Q: How can a small protein grip a surface studded with arginines, whose charged tips favor water while their long stems offer nonpolar contact? That is the problem at this site on a putative transcriptional regulator from Roseobacteraceae.

The target sequence: MSGDTTTDLRSDFIERMGLIAQGEGMPRSAGRMLALLIWDGEPIAFADLAATLQISRGNVSTSARLLEERGLVRRVSRPAERQDFFQIAPNAFLSMLNGTRVRIENAMGEIEKVLETLPAREQGPRTRLTEYAEFYRAIADGLQTAVDRLQSPGR

The starting 94-residue minibinder: DLEKVVAALRIALAAGDDESYDRFYAAFKAQYEEETGQDLDENDFQRVLYAFHAFKDDLDDDALAEAIGRLIKLLADGDDYTSDDLEDLLRELQ

Co-folded model of the target and the binder:
Amino acid sequence: MSGDTTTDLRSDFIERMGLIAQGEGMPRSAGRMLALLIWDGEPIAFADLAATLQISRGNVSTSARLLEERGLVRRVSRPAERQDFFQIAPNAFLSMLNGTRVRIENAMGEIEKVLETLPAREQGPRTRLTEYAEFYRAIADGLQTAVDRLQSPGR
Amino acid sequence: DLEKVVAALRIALAAGDDESYDRFYAAFKAQYEEETGQDLDENDFQRVLYAFHAFKDDLDDDALAEAIGRLIKLLADGDDYTSDDLEDLLRELQ
Repeated sequence: MSGDTTTDLRSDFIERMGLIAQGEGMPRSAGRMLALLIWDGEPIAFADLAATLQISRGNVSTSARLLEERGLVRRVSRPAERQDFFQIAPNAFLSMLNGTRVRIENAMGEIEKVLETLPAREQGPRTRLTEYAEFYRAIADGLQTAVDRLQSPGR
Repeated sequence: DLEKVVAALRIALAAGDDESYDRFYAAFKAQYEEETGQDLDENDFQRVLYAFHAFKDDLDDDALAEAIGRLIKLLADGDDYTSDDLEDLLRELQ
């Protein structure tokens, strides 16, 4: 009974995280693959990814490529093995934060450009855009705290 | 027929399903066996397909045909190679 429960939990986790990833704009198969690699931790061969996720071999190539390009997954070679293995990247969670950080910094930069040129008489927009930039700054500070937490030896 | 191999490759990159994978595999394998007289290991084929995904829409048909020919030679040499070697080859033709 207990051993079957762990297998069910793994499968449920993979499916739920695939749906969450899809809601955030990542293809569902890529999200399912990411969840599998987070759960297992060990390198998984290309053929085993296809079999475990029950997706096409072409879809494995597309999904793994997407994840590798985002720094979430890495290719791993093993001695005497001709096929590629894939594993969660050592800094995958920091890579996820970095993507969000770049977007936040870009948004703040755009707001600040407008504020530099906004006519003095436009007090309404000035006040609201200043609050908007402060909102993004608070998020950026929070992201830095998260980065520091993930890099702390005592985390 | 390199023209047919390139066409199958384009479909495999676009569709990403087992049918298009199998068609490209069959076409690439036939070309490989004709040129080398050796059987193609499917793991080597999977590495080839993975490398082409990195250059989806970056290469025209002439470049893809040249890439296929060069990859066949590299695979047939029987020396150790890495997936990075395949991607470096494709990058040269970009």

A: It has to pair charges and fit shapes well enough to repay the loss of water. Every structure and outcome here is a model's prediction, not a measurement.

Q: The first trial changes binder aspartate 18 and glutamate 87 to serine. Asp18 touches target Ser56 and pairs with Arg57; Glu87 pairs with target Arg65 and Arg75. How does affinity change?

A: It probably falls, so the start remains the working design, our best so far. Both serines only graze the target. The lost salt bridges likely matter, though their costs can't be separated.

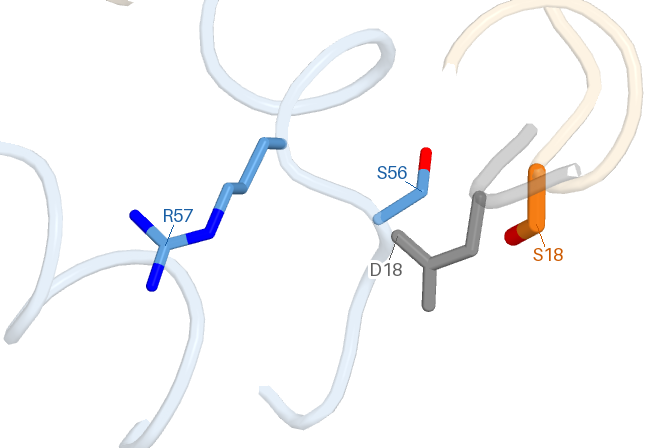
Aspartate 18 to serine, with the old side chain gray, the new one orange, and target Ser56 and Arg57 blue. These views use one predicted model apiece and draw its polar contacts as dashes; a bond that most other predictions lack is treated as absent in the text.

Q: Binder Glu42 only brushes target Arg57. Would glutamate 42 to glutamine bind better or worse than the working design?

A: Worse, by prediction. Gln42 also just brushes Arg57, while binder Gly16 loses its hydrogen bonds to target Ser56 and Asn59. Weaker charge attraction may contribute, but the local contacts don't explain it.

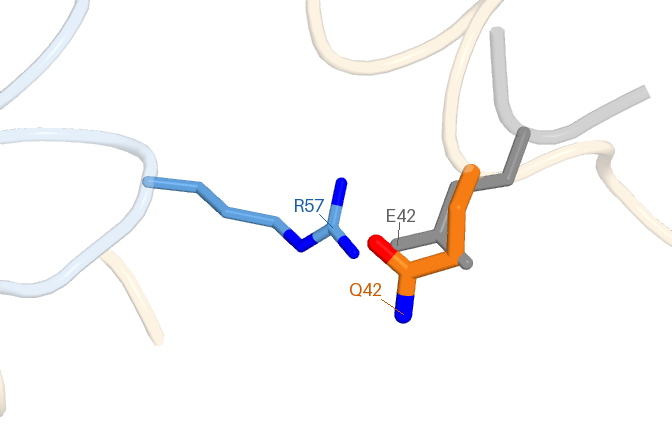
Glutamate 42 to glutamine, beside target Arg57.

Q: Binder Asp22 pairs with target Arg57, and His53 rests against target Ser61 and Thr62. If I skip aspartate 22 to asparagine with histidine 53 to asparagine, do I miss a better binder?

A: No, predicted binding is about the same, and neither is kept. Asn22 loses the salt bridge, while Asn53 hydrogen-bonds to target Ser61 and meets Arg65. Gains and losses may cancel.

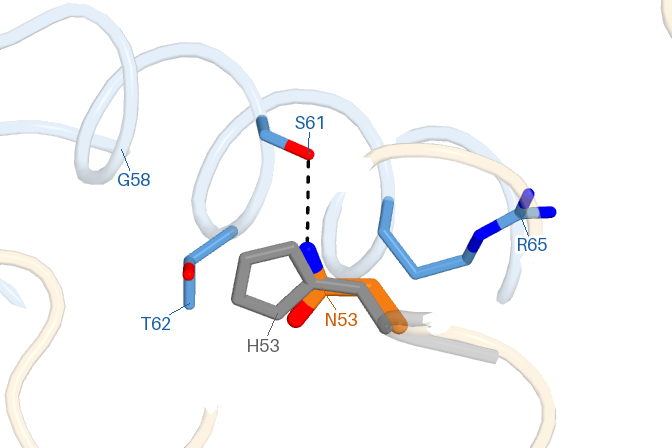
Histidine 53 to asparagine, near target Ser61, Thr62 and Arg65.

Q: Binder Arg47 pairs with target Asp84 and hydrogen-bonds to the backbone of Arg82; binder Ala54 lies against target Arg65. Is arginine 47 to leucine with alanine 54 to glutamate a gain in affinity?

A: No, predicted affinity drops sharply, and no reliable bound arrangement emerges. Leucine can make neither of arginine's polar contacts, a plausible cause, though Glu54 may contribute.

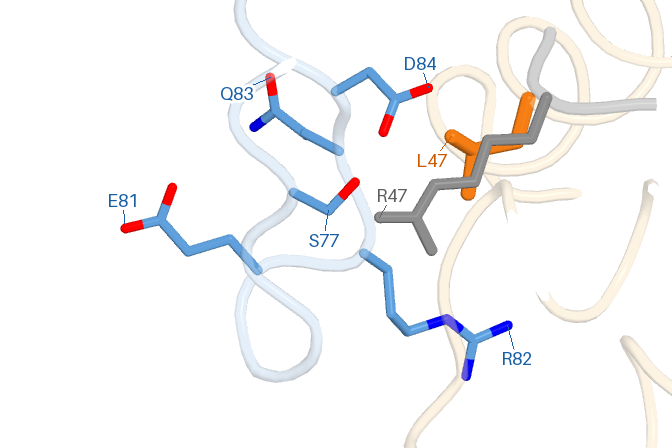
Arginine 47 to leucine, near target Arg82 and Asp84.

Q: Binder Ala51 scarcely reaches target Arg65. Is binding gained or reduced with alanine 51 to glutamate?

A: Reduced, in the model. Glu51 gains a salt bridge to target Arg75, but binder Asp84 loses its own to that arginine, and binder Glu87 loses target Arg65. The added acid seems to compete with existing pairs.

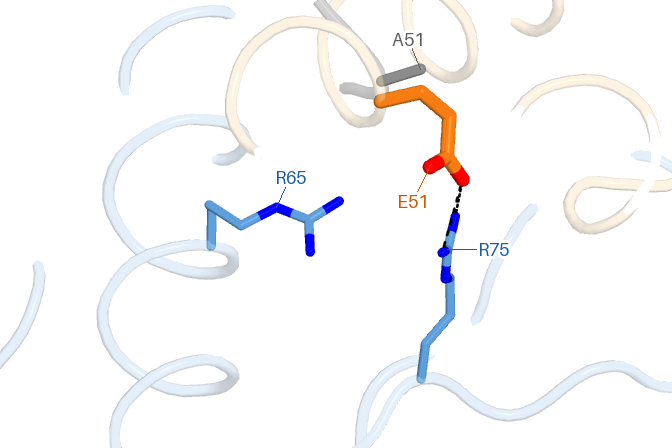
Alanine 51 to glutamate, with target Arg65 and Arg75.

Q: Binder Asp17 grazes target Ser56, and Asn43 nestles against target Arg82 and Gln83. What do aspartate 17 to methionine and asparagine 43 to tyrosine together do to affinity?

A: They probably lower it greatly. The binder can't be placed with confidence. Tyrosine may be too bulky beside that target loop, but neither substitution is tested alone.

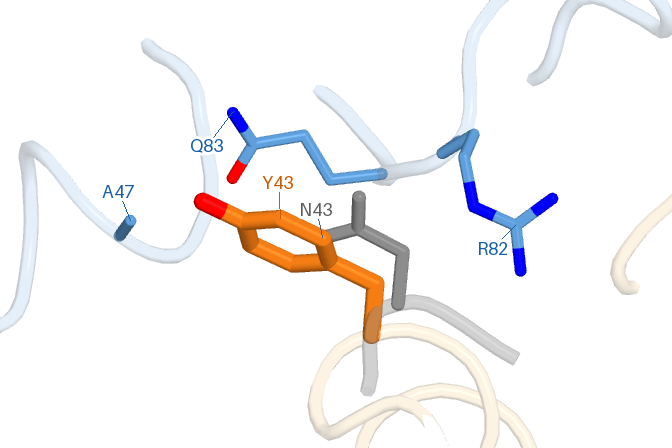
Asparagine 43 to tyrosine, beside target Arg82 and Gln83.

Q: Next come asparagine 43 to aspartate, at that same loop, and tyrosine 50 to phenylalanine. Tyr50 sits among target Ser61, Ala64, Arg65, Arg75 and Phe86, hydrogen-bonding to Glu68 and the Ala64 backbone. Better or worse?

A: Far worse, by prediction, with no trustworthy complex. Phenylalanine keeps the ring but lacks the hydroxyl, which could leave polar partners unsatisfied. The new charge at 43 may also hurt.

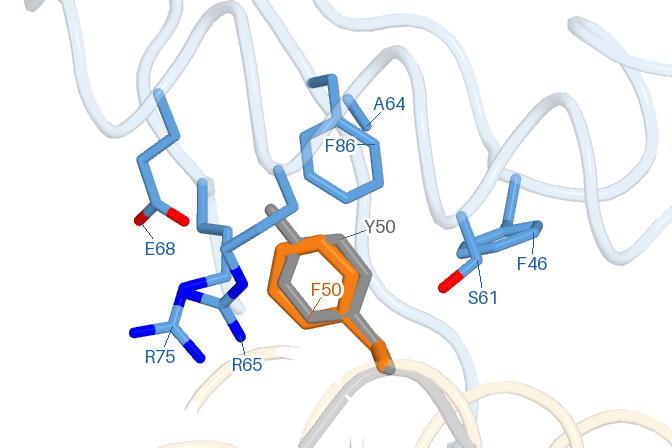
Tyrosine 50 to phenylalanine, among target Ala64, Arg65, Glu68 and Phe86.

Q: Binder Asp39 has no lasting target contact, and Gln46 leans on target Phe46. I'm tempted to drop aspartate 39 to glutamate with glutamine 46 to aspartate. Would I miss a better binder?

A: Yes, it is predicted to bind better, and both substitutions enter the working design. Asp46 stays against target Phe46 and adds a salt bridge to Arg57. That is the likelier explanation, since Glu39 makes no stable contact, but it isn't isolated.

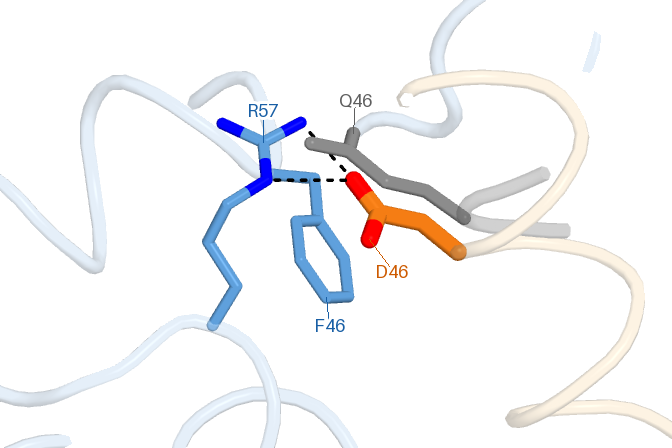
Glutamine 46 to aspartate, with target Phe46 and Arg57.

Q: Binder Arg47 now hydrogen-bonds to the backbone of target Glu81 and still pairs with Asp84; binder Ala51 grazes target Arg65. Does arginine 47 to lysine with alanine 51 to proline gain affinity?

A: No, computed affinity falls steeply. Lys47 bonds to the backbone of target Arg82 but loses the salt bridge, and Pro51 hardly touches the target. Positive charge alone may not replace arginine's branched tip, and proline may distort the helix.

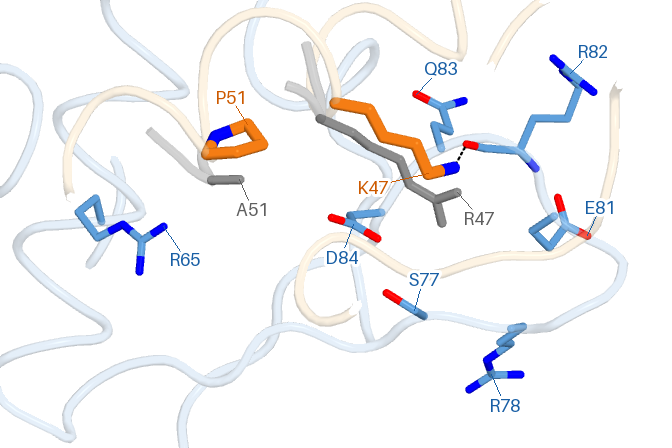
Arginine 47 to lysine and alanine 51 to proline, with target Arg65, Glu81, Arg82 and Asp84.

Q: Glutamate 42 to glutamine returns, now with alanine 54 to lysine. Glu42 skims target Arg57, and Ala54 touches target Arg65. Is binding gained or reduced?

A: Gained, in the prediction, and both are carried forward. Gln42 settles against Arg57, and Lys54 lies along Arg65 despite their like charges. Gln42 alone hurts in the starting design, so either lysine's longer stem helps, or Gln42 fits better once binder Asp46 pairs with that arginine at 57.

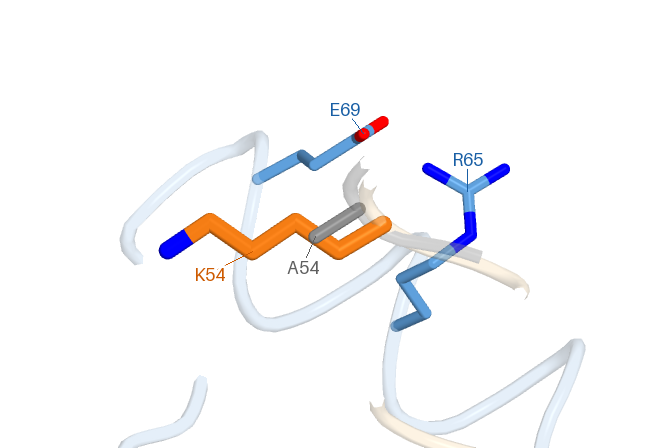
Alanine 54 to lysine, near target Arg65 and Glu69.

Q: With binder Gln42 against target Arg57 and binder Asp44 paired with target Arg82, how does glutamine 42 to aspartate plus aspartate 44 to valine change affinity?

A: It probably lowers it a great deal. Each new residue barely reaches its arginine. Valine cannot form the salt bridge, and aspartate may be too short to replace glutamine's contact.

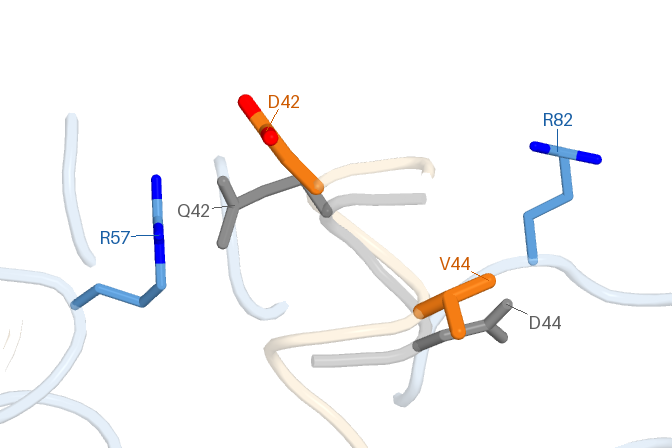
Glutamine 42 to aspartate and aspartate 44 to valine, with target Arg57 and Arg82.

Q: Binder His53 now contacts target Ser61 and Arg65. Would histidine 53 to leucine bind better or worse?

A: Better, the model predicts, so Leu53 joins the working design. It touches Ser61 and adds no new partner, so contacts don't explain the gain. Leucine may be cheaper to remove from water, or may steady the helix.

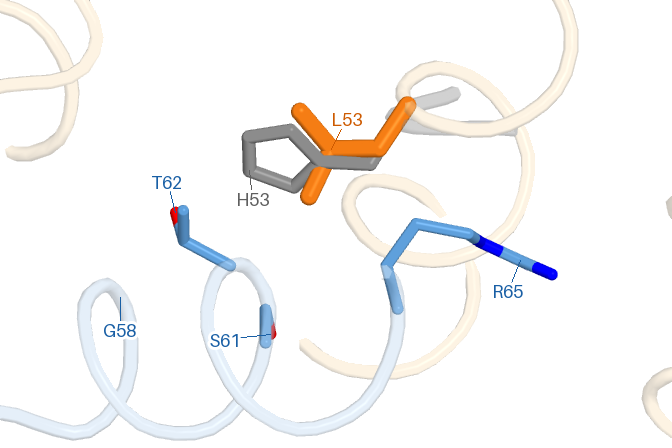
Histidine 53 to leucine, near target Ser61, Thr62 and Arg65.

Q: Binder Ala51 grazes target Arg65, and Lys54 lies against it, charge near like charge. Would skipping alanine 51 to valine with lysine 54 to proline cost me a better binder?

A: No, expected binding declines. Val51 only brushes target Arg65 and Arg75, while Pro54 still touches Arg65. Proline removes the repulsion but probably strains the helix, and valine also suits helices less than alanine.

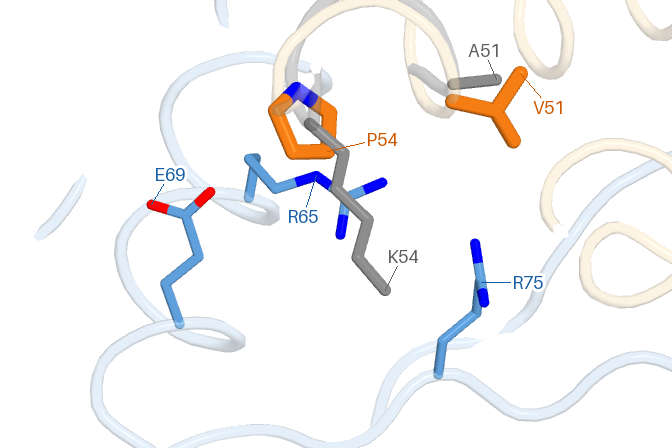
Lysine 54 to proline and alanine 51 to valine, with target Arg65, Glu69 and Arg75.

Q: Binder Ser83 touches target Arg75 and hydrogen-bonds to target Asp84. Is serine 83 to arginine, with lysine 54 to alanine beside target Arg65, a gain in affinity?

A: No, modelled affinity falls. Ala54 keeps its contact, and Arg83 pairs with target Asp84 but brings positive charge close to Arg75. Binder Asp84 and Glu87 lose salt bridges to target Arg75 and Arg65 respectively, which may outweigh the new pair.

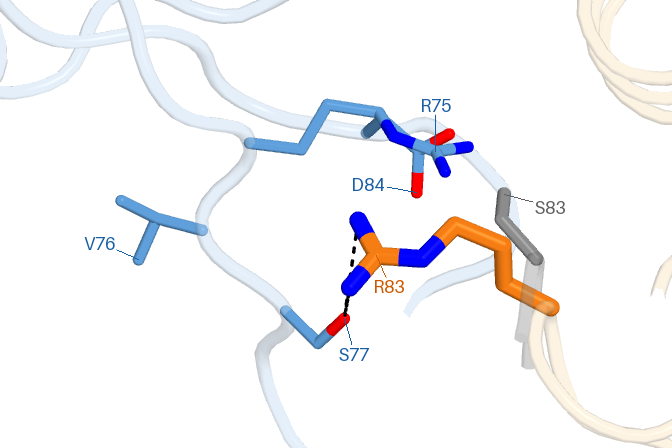
Serine 83 to arginine, among target Arg75, Ser77 and Asp84.

Q: Binder Leu53 touches target Ser61, and Ser83 contacts target Arg75 and Asp84. Is binding gained or reduced with leucine 53 to asparagine and serine 83 to threonine?

A: Reduced, by prediction. Thr83 keeps serine's contacts, and Asn53 hydrogen-bonds to target Ser61 and meets Arg65. That bond may not repay asparagine's loss of water, though threonine's extra methyl could also cost something.

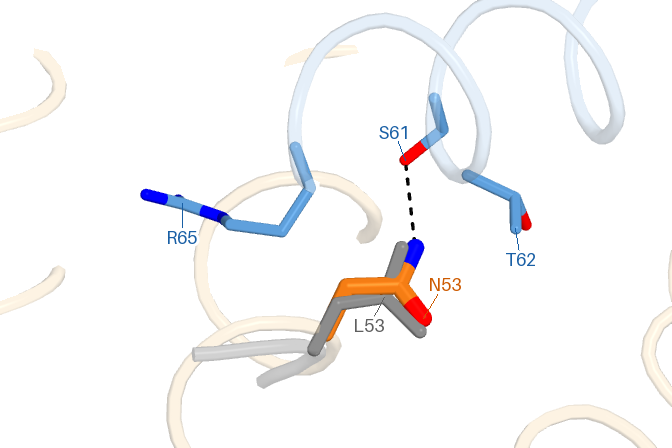
Leucine 53 to asparagine, beside target Ser61, Thr62 and Arg65.

Q: Binder Arg47 holds target Glu81, Arg82 and Asp84. How does arginine 47 to tyrosine, on its own, change affinity?

A: It probably lowers it severely, leaving no dependable binding geometry. Here the loss belongs to position 47 alone. A rigid, neutral ring presumably cannot reproduce both the salt bridge and the backbone hydrogen bond.

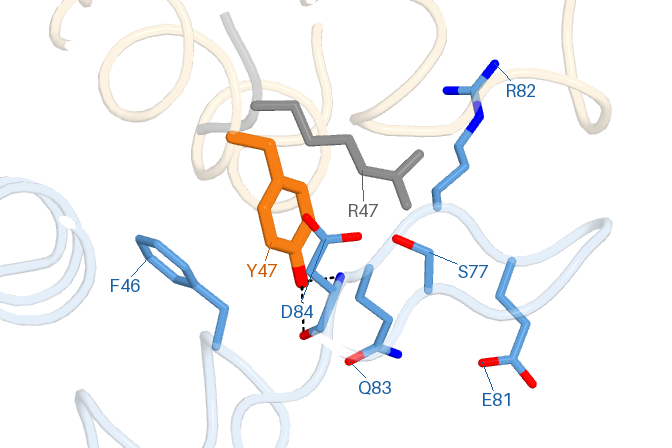
Arginine 47 to tyrosine, near target Glu81, Arg82 and Asp84.

Q: Binder Arg47 and Ser83 both contact target Asp84. Would arginine 47 to alanine with serine 83 to arginine bind better or worse than the working design?

A: Worse, in the model. Ala47 loses hold of the target, while Arg83 pairs with target Asp84 and bonds to the Arg82 backbone. The new arginine seems to stand in for the old one, but only partly.

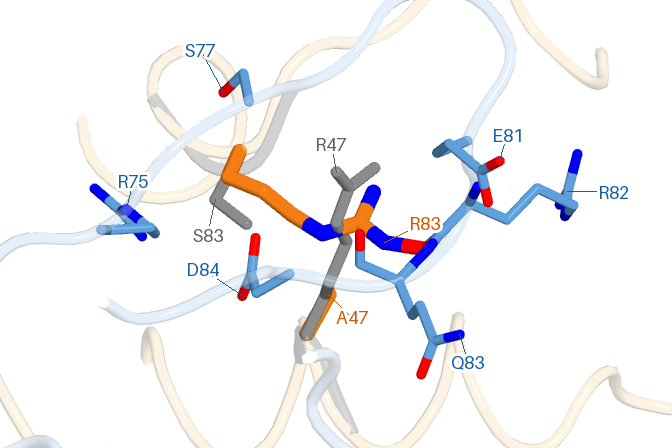
Serine 83 to arginine and arginine 47 to alanine, with target Arg75, Arg82 and Asp84.

Q: Binder Gln42 rests on target Arg57, and Arg47 holds the loop around target Asp84. If I pass over glutamine 42 to alanine with arginine 47 to serine, do I miss a better binder?

A: No, predicted binding is far weaker, and the binder's placement is uncertain. Both short side chains probably fail to reach their partners, consistent with the other losses on replacing Arg47.

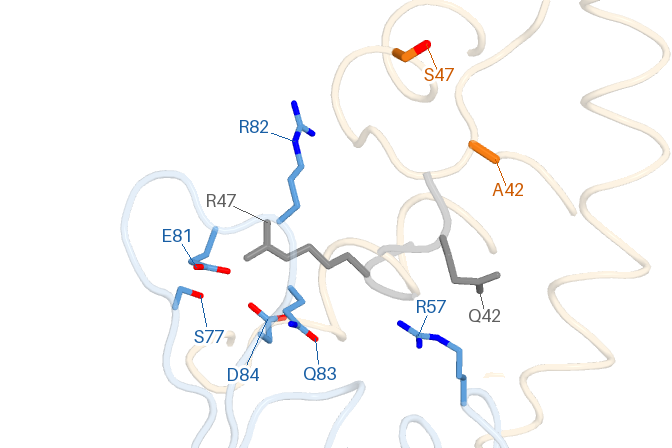
Arginine 47 to serine and glutamine 42 to alanine, laid onto the working design's pose, with target Arg57, Arg82 and Asp84.

Q: Which design comes out best overall?

A: The one carrying aspartate 39 to glutamate, glutamate 42 to glutamine, glutamine 46 to aspartate, histidine 53 to leucine and alanine 54 to lysine. It is predicted to bind far better than the start, with a confidently modelled interface.

Its sequence: DLEKVVAALRIALAAGDDESYDRFYAAFKAQYEEETGQELDQNDFDRVLYAFLKFKDDLDDDALAEAIGRLIKLLADGDDYTSDDLEDLLRELQ

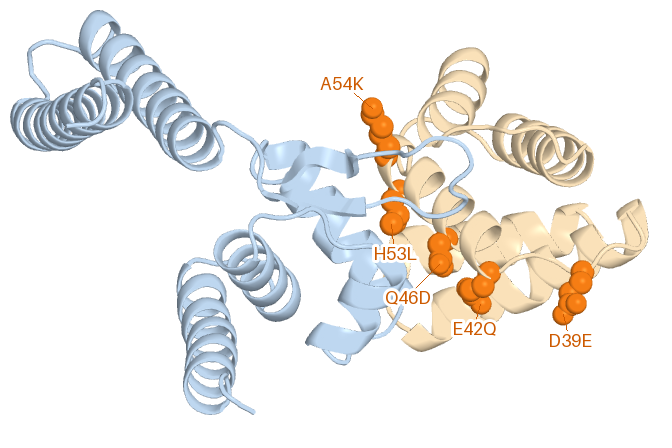
The final complex, with the target pale blue, the binder pale orange, and side chains that differ from the start as orange spheres.

Q: So what does this target want from a binder?

A: The predictions favor an interface built on the binder's third helix. Arg47 pairs with target Asp84 and holds the neighboring backbone, and every variant replacing it fares worse. Binder Tyr50 supplies a ring for packing and a hydroxyl for target Glu68, though its contribution is never isolated.

Around them, the favored acids meet the target's arginines: binder Asp46 with Arg57, binder Asp44 with Arg82, and binder Asp84 and Glu87 with Arg75, the last also reaching Arg65. On the binder, leucine is preferred at 53, while Gln42 and Lys54 are supported as a pair. Modest side chains at 43, 51 and 83 look safest.

The predictions argue against prolines in that helix, removing the acids at 44 or 87, and adding charges that disturb established pairs. Much of that evidence comes from paired substitutions, but it suggests judging each new salt bridge by what it displaces as well as what it adds.